# Redesigning a 64-residue minibinder against a MarR-family regulator, swap by swap

The target is a DNA-binding transcriptional regulator of the MarR family, from Propionibacteriales; the chain used may be one domain of the full protein. MarR proteins typically bind DNA through a winged helix-turn-helix fold.

Target: MRGGDLKRLDVALLALRRFADAPASSGGSTLVHGSERVEVSTVLVVDAVARRGAGEECSISTVAEELRVAHSTASRLIDRAVRVGMVRRTRSSTDPRRTVLTLSTAGWQLQRDAIAFRTGRLQELLTDWTADEVTTFTQLLERFARSARPVNEKTS

The starting design was a small helical protein, and the swaps below fall on its first and third helices.

Starting design: MSEKFKALSEYYKTYKPYYSKMDENFNEKAFDEVYEEGKKAYENGTFDEKVMNKLFSKMYKLLQ

Folding the sequences together gives this model.
């Protein structure tokens, strides 16, 4: 293993943190959605609910894990998203004592706009890349990301 | 036209041409089928928030 490559990787990952955080790094940052301004933290919650709810029931703990924040922090962010009409609390179909999170119509519209914005930026950044380069980078990045987020699933 | 179905329709119209161009693995037929399921539910008067969330989740999964 080349020690110089680990240093370069470390520096690159720090730069990527700035890119990933730019639209969503603080609760004070907002995005325009239609005629309204929406907190970036609400966009993160909406995206987490859309992503994690697609396969299983989405709970507060699910959002906390996805956002890598404490449970109490996730709860407060979710409360904000509910207050502005993007997220709904509903009851689990299998256990009515359990609260699950879904998106409202407005929540799905917000998720659509956030995805389109992020993918447009990626397209601009990757303009000069070959299709093979994009495919390889994506596969390697996905493999790296799985290693950095241990998941206790039955299949690997 | 209901707000819920309009939202699904706008989502479909935004992402179909985008992913058809950007992702060779995009299952356009499956994406169209989800939209057609939504259109049928709307025409039958059964398109509610539960159906909306189901269909949005299916579309979201196809974009992953």
């Amino acid at each position: 293993m080349r020690g110089g490559d680990l240093k370069r990787l470390d520096v690159a990952l720090l730069a990527l943190r700035r890119f990933a955080d730019a639209p969503a790094s603080s609760g004070g940052s907002t995005l325009v959605h239609g005629s309204e301004r929406v907190e970036v933290s609400t966009v993160l919650v909406v995206d987490a609910v859309a992503r994690r709810g697609a396969g299983e029931e989405c709970s507060i703990s699910t959002v906390a894990e996805e956002l890598r924040v404490a449970h109490s922090t996730a709860s407060r962010l979710i409360d904000r998203a509910v207050r502005v009409g993007m997220v709904r609390r509903t009851r689990s179909s299998t256990d009515p004592r359990r609260t699950v999170l879904t998106l409202s119509t407005a929540g799905w519209q917000l998720q659509r706009d956030a995805i389109a914005f992020r993918t447009g930026r990626l397209q601009e950044l990757l303009t000069d890349w070959t299709a093979d380069e994009v495919t390889t980078f994506t596969q390697l990045l996905e493999r790296f990301a799985r290693s950095a987020r241990p998941v206790n699933e039955k299949t690997s | 036209m209901s707000e819920k179905f309009k939202a699904l329709s706008e989502y479909y119209k935004t992402y179909k041409p985008y992913y058809s161009k950007m992702d060779e693995n995009f299952n356009e037929k499956a994406f169209d089928e989800v939209y057609e399921e939504g259109k049928k539910a709307y025409e039958n008067g059964t398109f509610d928030e539960k159906v909306m969330n189901k269909l949005f989740s299916k579309m979201y999964k196809l974009l992953q």

How it sat on the target was an open question: modelling gave it no pose that could be trusted, so no contact could be assigned to any of its residues. Everything here, structures and outcomes alike, was computed rather than measured, and may be wrong. Each variant was compared with the reference, meaning the best design so far.

## F56I

The first variant changed F56, on helix 3, to isoleucine. Its engagement with the target was predicted to fade, so the reference stayed as it was. The swap traded a flat aromatic ring for a smaller, branched aliphatic chain. Neither version had a dependable pose, so no contact explains the drop.

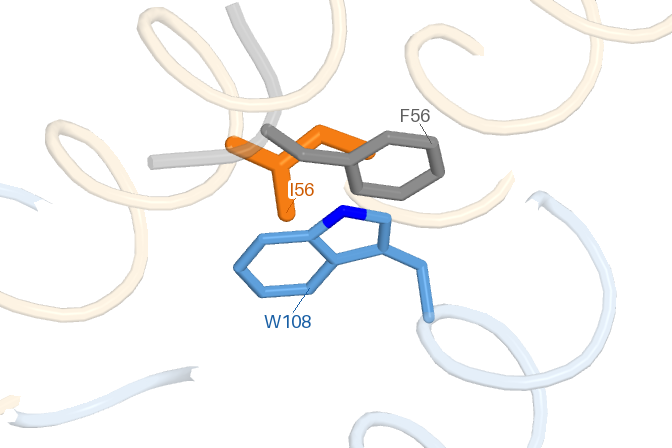
F56I in close-up, with the old side chain in gray, the new one in orange and the target's W108 in blue. These views use one predicted model apiece and draw its polar contacts as dashes; the text follows the consensus of the predictions, so the two can differ.

## E10W/M52H/Y60E

This variant put tryptophan at E10 on helix 1, and histidine at M52 and glutamate at Y60 on helix 3. With all three made, binding was expected to be poorer, and none was kept. Y60E replaced an aromatic phenol with a negative charge, while E10W did roughly the reverse. Without a reliable pose before or after, the blame can't be divided.

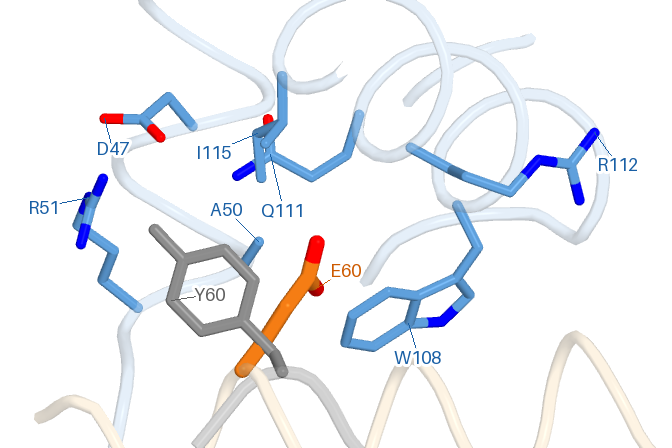
Y60E in close-up, with target residues D47, A50, R51, W108, Q111, R112 and I115.

## M22H/N53K/Y60L

Here M22, near the end of helix 1, became histidine, while N53 and Y60 on helix 3 became lysine and leucine. With these installed, the binder was predicted to prove inferior, and the reference held. Y60L kept some greasy bulk but lost both the ring and the hydroxyl. The interface was still unresolved, so the cause stays open.

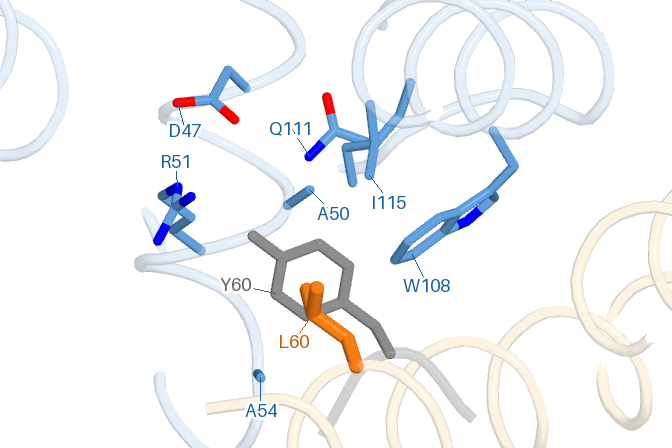
Y60L in close-up, with target residues D47, A50, R51, A54, W108, Q111 and I115.

## A7D/M52T/N53T

A7 on helix 1 became aspartate, and M52 and N53 on helix 3 both became threonine. Engagement with the target was again predicted to fade, and the swaps were dropped. A7D added a charge where there had been a small, neutral side chain, and M52T shortened a flexible hydrophobic one. No contacts were available to show which mattered.

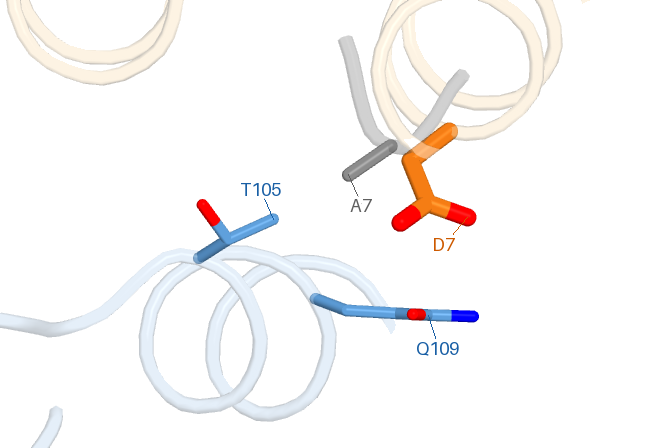
A7D in close-up, with target residues T105 and Q109.

## E10L/M52S/F56L

This variant combined leucine at E10 with serine at M52 and leucine at F56. Binding was expected to be poorer, so the reference was unchanged. E10L removed a negative charge, M52S removed hydrophobic bulk, and F56L exchanged a ring for an aliphatic chain. With three swaps and no trustworthy pose, this says little about any one of them.

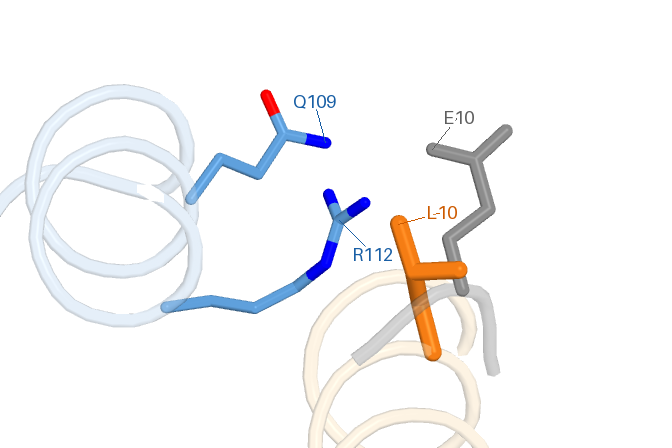
E10L in close-up, with target residues Q109 and R112.

## E10D/Y11D/M22T

All three swaps were on helix 1: aspartate at E10 and Y11, threonine at M22. The resulting binder was predicted to be inferior, and the reference stayed put. E10D kept the charge on a shorter side chain, whereas Y11D turned an aromatic residue into an acidic one. Again, no contacts could be read.

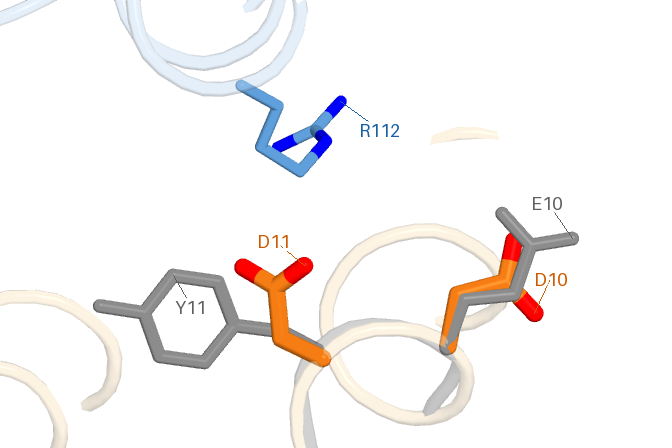
Y11D and E10D in close-up, the old binder laid onto the new pose, with target residue R112.

## Y11F/S57H

Y11 on helix 1 became phenylalanine, and S57 on helix 3 became histidine. Engagement with the target was predicted to intensify, and both swaps were carried into a new reference, which now had a confident pose. F11 lay against the target's R112. The H57 side chain hydrogen-bonded to the backbone of A50 and packed against A50, G53, A54 and W108. Histidine probably helped by offering both a ring and polar nitrogens, but the two swaps were never separated.

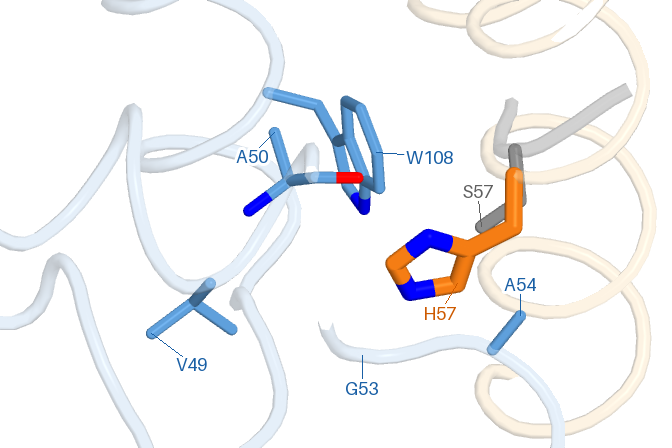
S57H in close-up, with target residues V49, A50, G53, A54 and W108.

## F56I/H57D/Y60F

Three helix 3 positions changed together: F56 to isoleucine, H57 to aspartate and Y60 to phenylalanine. Binding was expected to be much poorer, and the reference was kept. In it, F56 packed on W108, H57 made the contacts just described, and Y60 hydrogen-bonded to D47 and Q111 while packing on A50, R51 and I115. The variant had no reliable pose. Losing the tyrosine hydroxyl, which phenylalanine cannot replace, may have contributed.

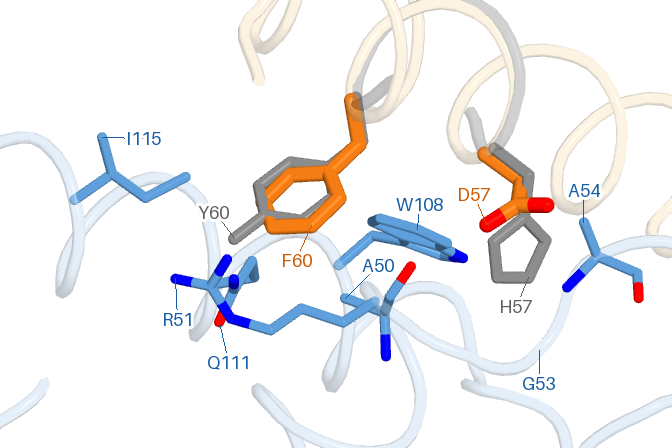
H57D and Y60F in close-up, the variant laid onto the earlier design's pose, with target residues A50, R51, G53, A54, W108, Q111 and I115.

## F11Y/N53L

F11 went back to tyrosine, and N53 became leucine. With both installed, the binder was predicted to prove far inferior, so neither was kept. F11 had packed on R112, while the N53 side chain had hydrogen-bonded to W108 and to the backbone of L103. The confident pose disappeared. Leucine's side chain cannot hydrogen-bond, which is a plausible part of the loss, though F11Y may share the blame.

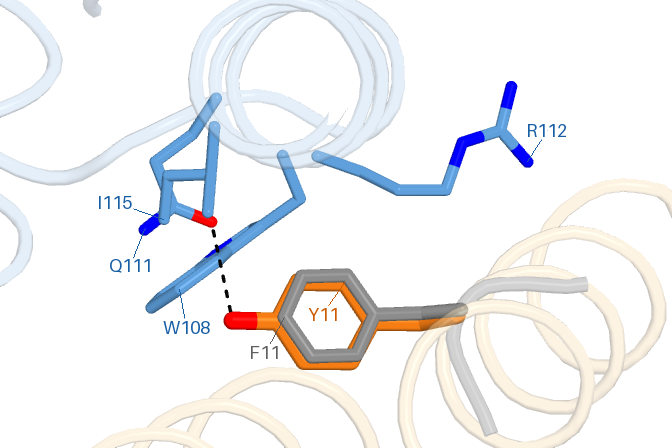
F11Y in close-up, with target residues W108, Q111, R112 and I115.

## M52K/F56L/H57W

On helix 3, M52 became lysine, F56 leucine and H57 tryptophan. Engagement was predicted to fade sharply, leaving the reference in place. M52 had packed on T105, F56 on W108, and H57 on the A50 to A54 stretch and W108. None of this survived in a dependable pose. Putting a charge in place of M52's hydrophobic chain may have hurt, but the three swaps can't be told apart.

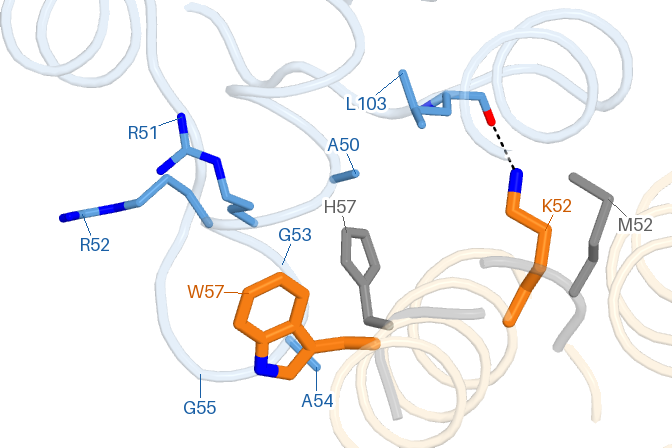
H57W and M52K in close-up, with target residues A50, R51, R52, G53, A54, G55 and L103.

## A7V/M22I

On helix 1, A7 became valine and M22 isoleucine. Binding was expected to be much poorer, and the reference was retained. A7 had packed on Q109, while M22 had held no steady contact with the target. The variant's pose could not be trusted, so this pair alone doesn't show which swap did the damage.

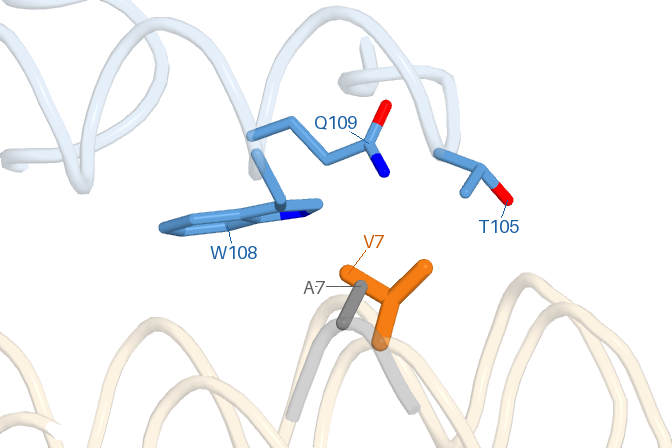
A7V in close-up, with target residues T105, W108 and Q109.

## A7V

This variant made the valine swap by itself. The binder was again predicted to prove far inferior, and A7 stayed. So A7V was enough to cause a large predicted loss in this reference. The extra bulk may have fitted poorly beside Q109, but with no confident pose afterwards the contacts can't confirm it.

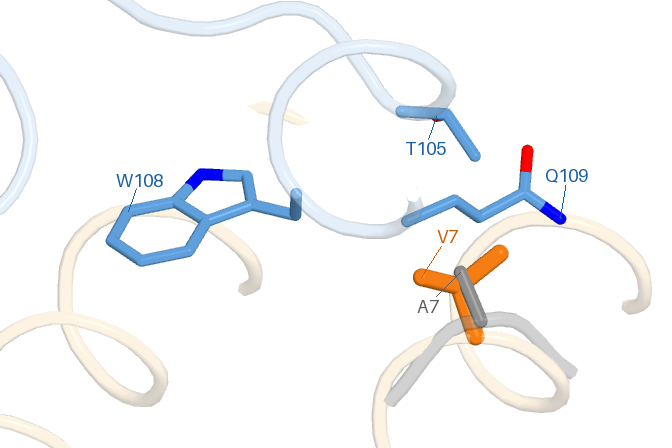
A7V on its own in close-up, with target residues T105, W108 and Q109.

## Y18F/F56A/H57M

Y18 on helix 1 became phenylalanine, F56 alanine and H57 methionine. Engagement was predicted to fade sharply, and nothing was carried forward. Y18 had packed on T119, F56 on W108, and H57 had supplied its hydrogen bond to the backbone of A50. The pose was lost. F56A left very little side chain to cover W108, a likely but unisolated factor.

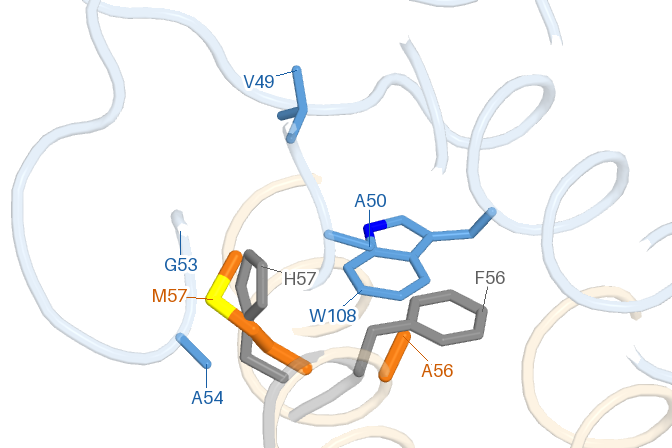
H57M and F56A in close-up, with target residues V49, A50, G53, A54 and W108.

## A7V/Y15L/Y18I

A7V returned, now with leucine at Y15 and isoleucine at Y18, all on helix 1. Binding was expected to be better, and all three swaps entered the new reference. V7 packed on T105 as well as Q109. L15 gave up Y15's hydrogen bonds to the backbone of R112 and A116 but still packed on R112 and I115. I18 touched A116 as well as T119, and nearby Y19 and M22 gained contacts with I115 and T119. Since A7V alone had looked far worse, at least one of the tyrosine swaps was needed; aliphatic side chains probably suited this mostly nonpolar strip.

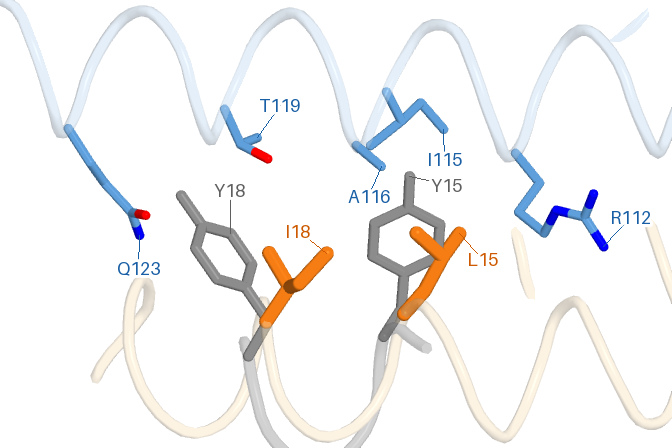
Y15L and Y18I in close-up, with target residues R112, I115, A116, T119 and Q123.

## F56W

F56 alone became tryptophan. The binder was predicted to prove far inferior, so F56 stayed. W56 still packed on W108, but E49 lost its contact with R88, M52 its contact with T105, and N53 its hydrogen bond to W108. The larger ring probably disturbed its neighbours, costing more than its own contact was worth.

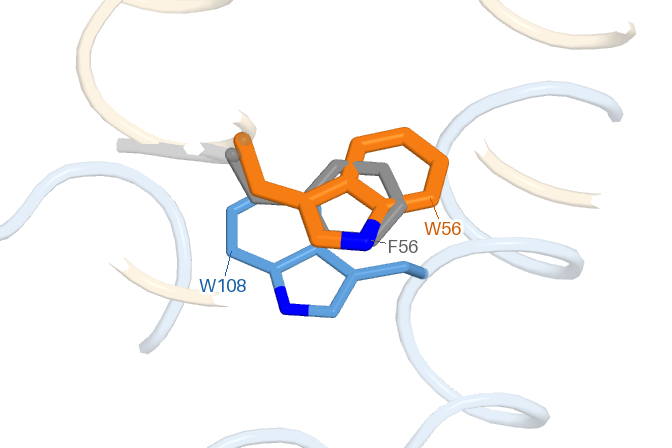
F56W in close-up, with target residue W108.

## F56L

The same position was changed to leucine, again alone. Engagement was predicted to intensify, and L56 joined the reference. It kept the packing on W108, and the only contact lost was Y60's packing on Q111. The contact list doesn't explain the gain; a more compact hydrophobic side chain may simply have fitted better.

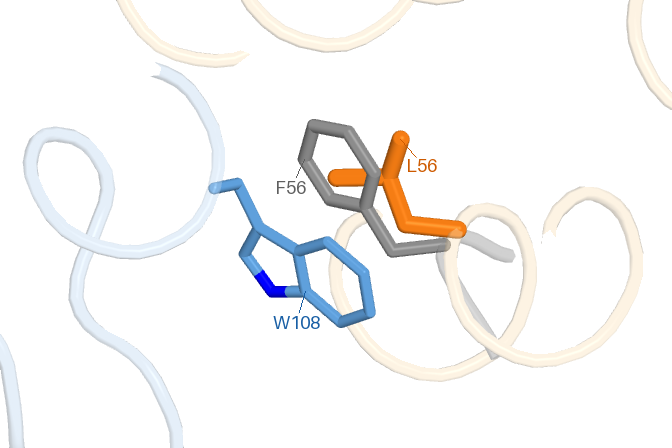
F56L in close-up, with target residue W108.

## V7A/M22F/H57A

V7 went back to alanine, M22 became phenylalanine and H57 became alanine. Binding was expected to be comparable, so the reference was left unchanged. A57 lost the hydrogen bond to A50's backbone, and A7 lost Q109. In exchange, F22 reached L122 and Q123 as well as T119, and the binder's E3 and K4 contacted T105. These gains probably offset the losses.

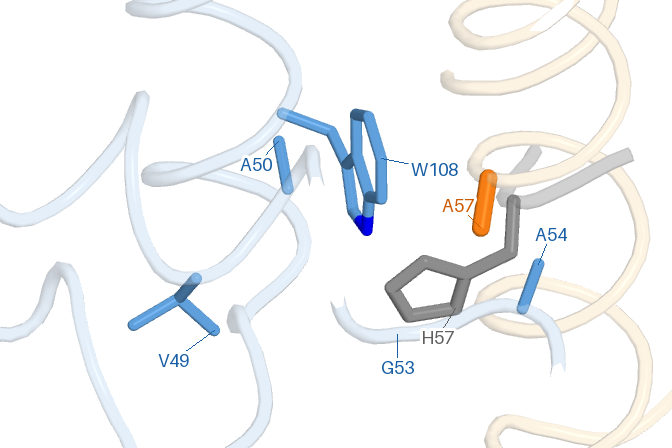
H57A in close-up, with target residues V49, A50, G53, A54 and W108.

## M22H/N53Y

M22 became histidine and N53 tyrosine. With both installed, the binder was predicted to prove inferior, and neither was kept. H22 exchanged T119 for packing and a hydrogen bond with Q123. Y53 packed on T102, L103 and W108 and bonded to L103's backbone. However, H57 lost its contacts with A50 and W108, hydrogen-bonding to G53's backbone instead. The bulkier Y53 may have displaced it.

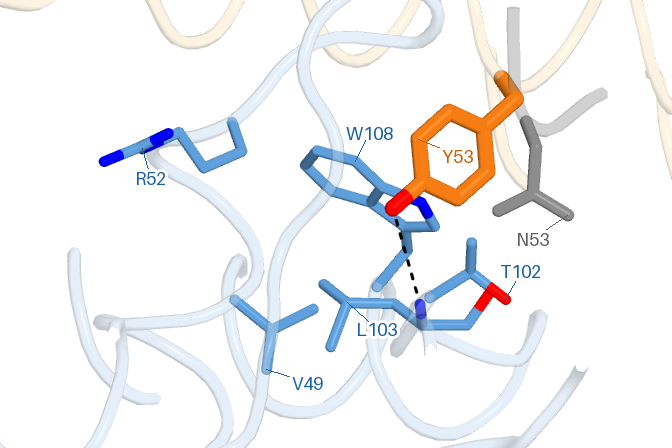
N53Y in close-up, with target residues V49, R52, T102, L103 and W108.

## F11W/M52L/H57W

F11 became tryptophan, M52 leucine and H57 tryptophan. Engagement was predicted to fade sharply, and the reference stood. W11 gained a hydrogen bond to W108's backbone and a contact with Q111, but L52 made only marginal contact with T105. W57 lost A50, A54 and W108, and Y60 lost its hydrogen bond to Q111. The oversized ring at 57 is a likely contributor, though not an isolated one.

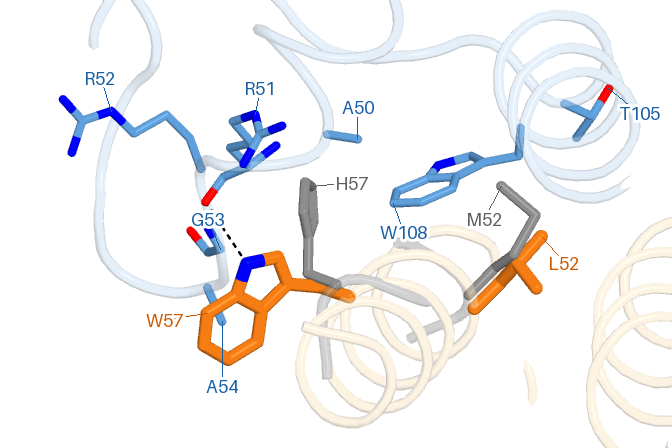
H57W and M52L in close-up, with target residues A50, R51, R52, G53, A54, T105 and W108.

## The best design overall

The F56L variant finished as the best, carrying Y11F, S57H, A7V, Y15L, Y18I and F56L. It was predicted to be far better than the start, with a confident modelled interface.

Final design: MSEKFKVLSEFYKTLKPIYSKMDENFNEKAFDEVYEEGKKAYENGTFDEKVMNKLLHKMYKLLQ

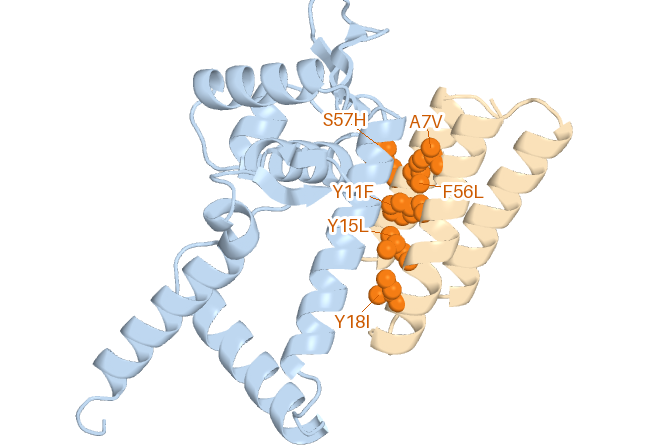
The whole final complex, with the target in pale blue, the binder in pale orange and the side chains that differ from the start as orange spheres.

## What this target wants from a binder

The predictions favor a hydrophobic face on helix 1: V7 against T105 and Q109, F11 against W108 and R112, L15 against I115, and I18 against A116 and T119. V7 depended on its surroundings, since it looked harmful until positions 15 and 18 also changed. At 22, methionine or phenylalanine seems acceptable; histidine, threonine and isoleucine appeared only in weaker combinations.

On helix 3, position 56 calls for a compact hydrophobic residue against W108. Leucine was favored over phenylalanine, and tryptophan is best avoided. M52, N53 and Y60 are worth keeping: every variant that changed one was predicted to be weaker, though always alongside other swaps. Y60 offers both a ring and a hydroxyl, and N53 a small polar group. H57 suits the A50 to A54 stretch, but alanine there held level in one combination, so it may not be essential. Aspartate, methionine and tryptophan at 57 came only with large predicted losses, in mixed variants.

Charge appears useful at the edges, where E49 forms a salt bridge with R88 and E10 lies against R112. E49 was never varied, so its value remains an inference.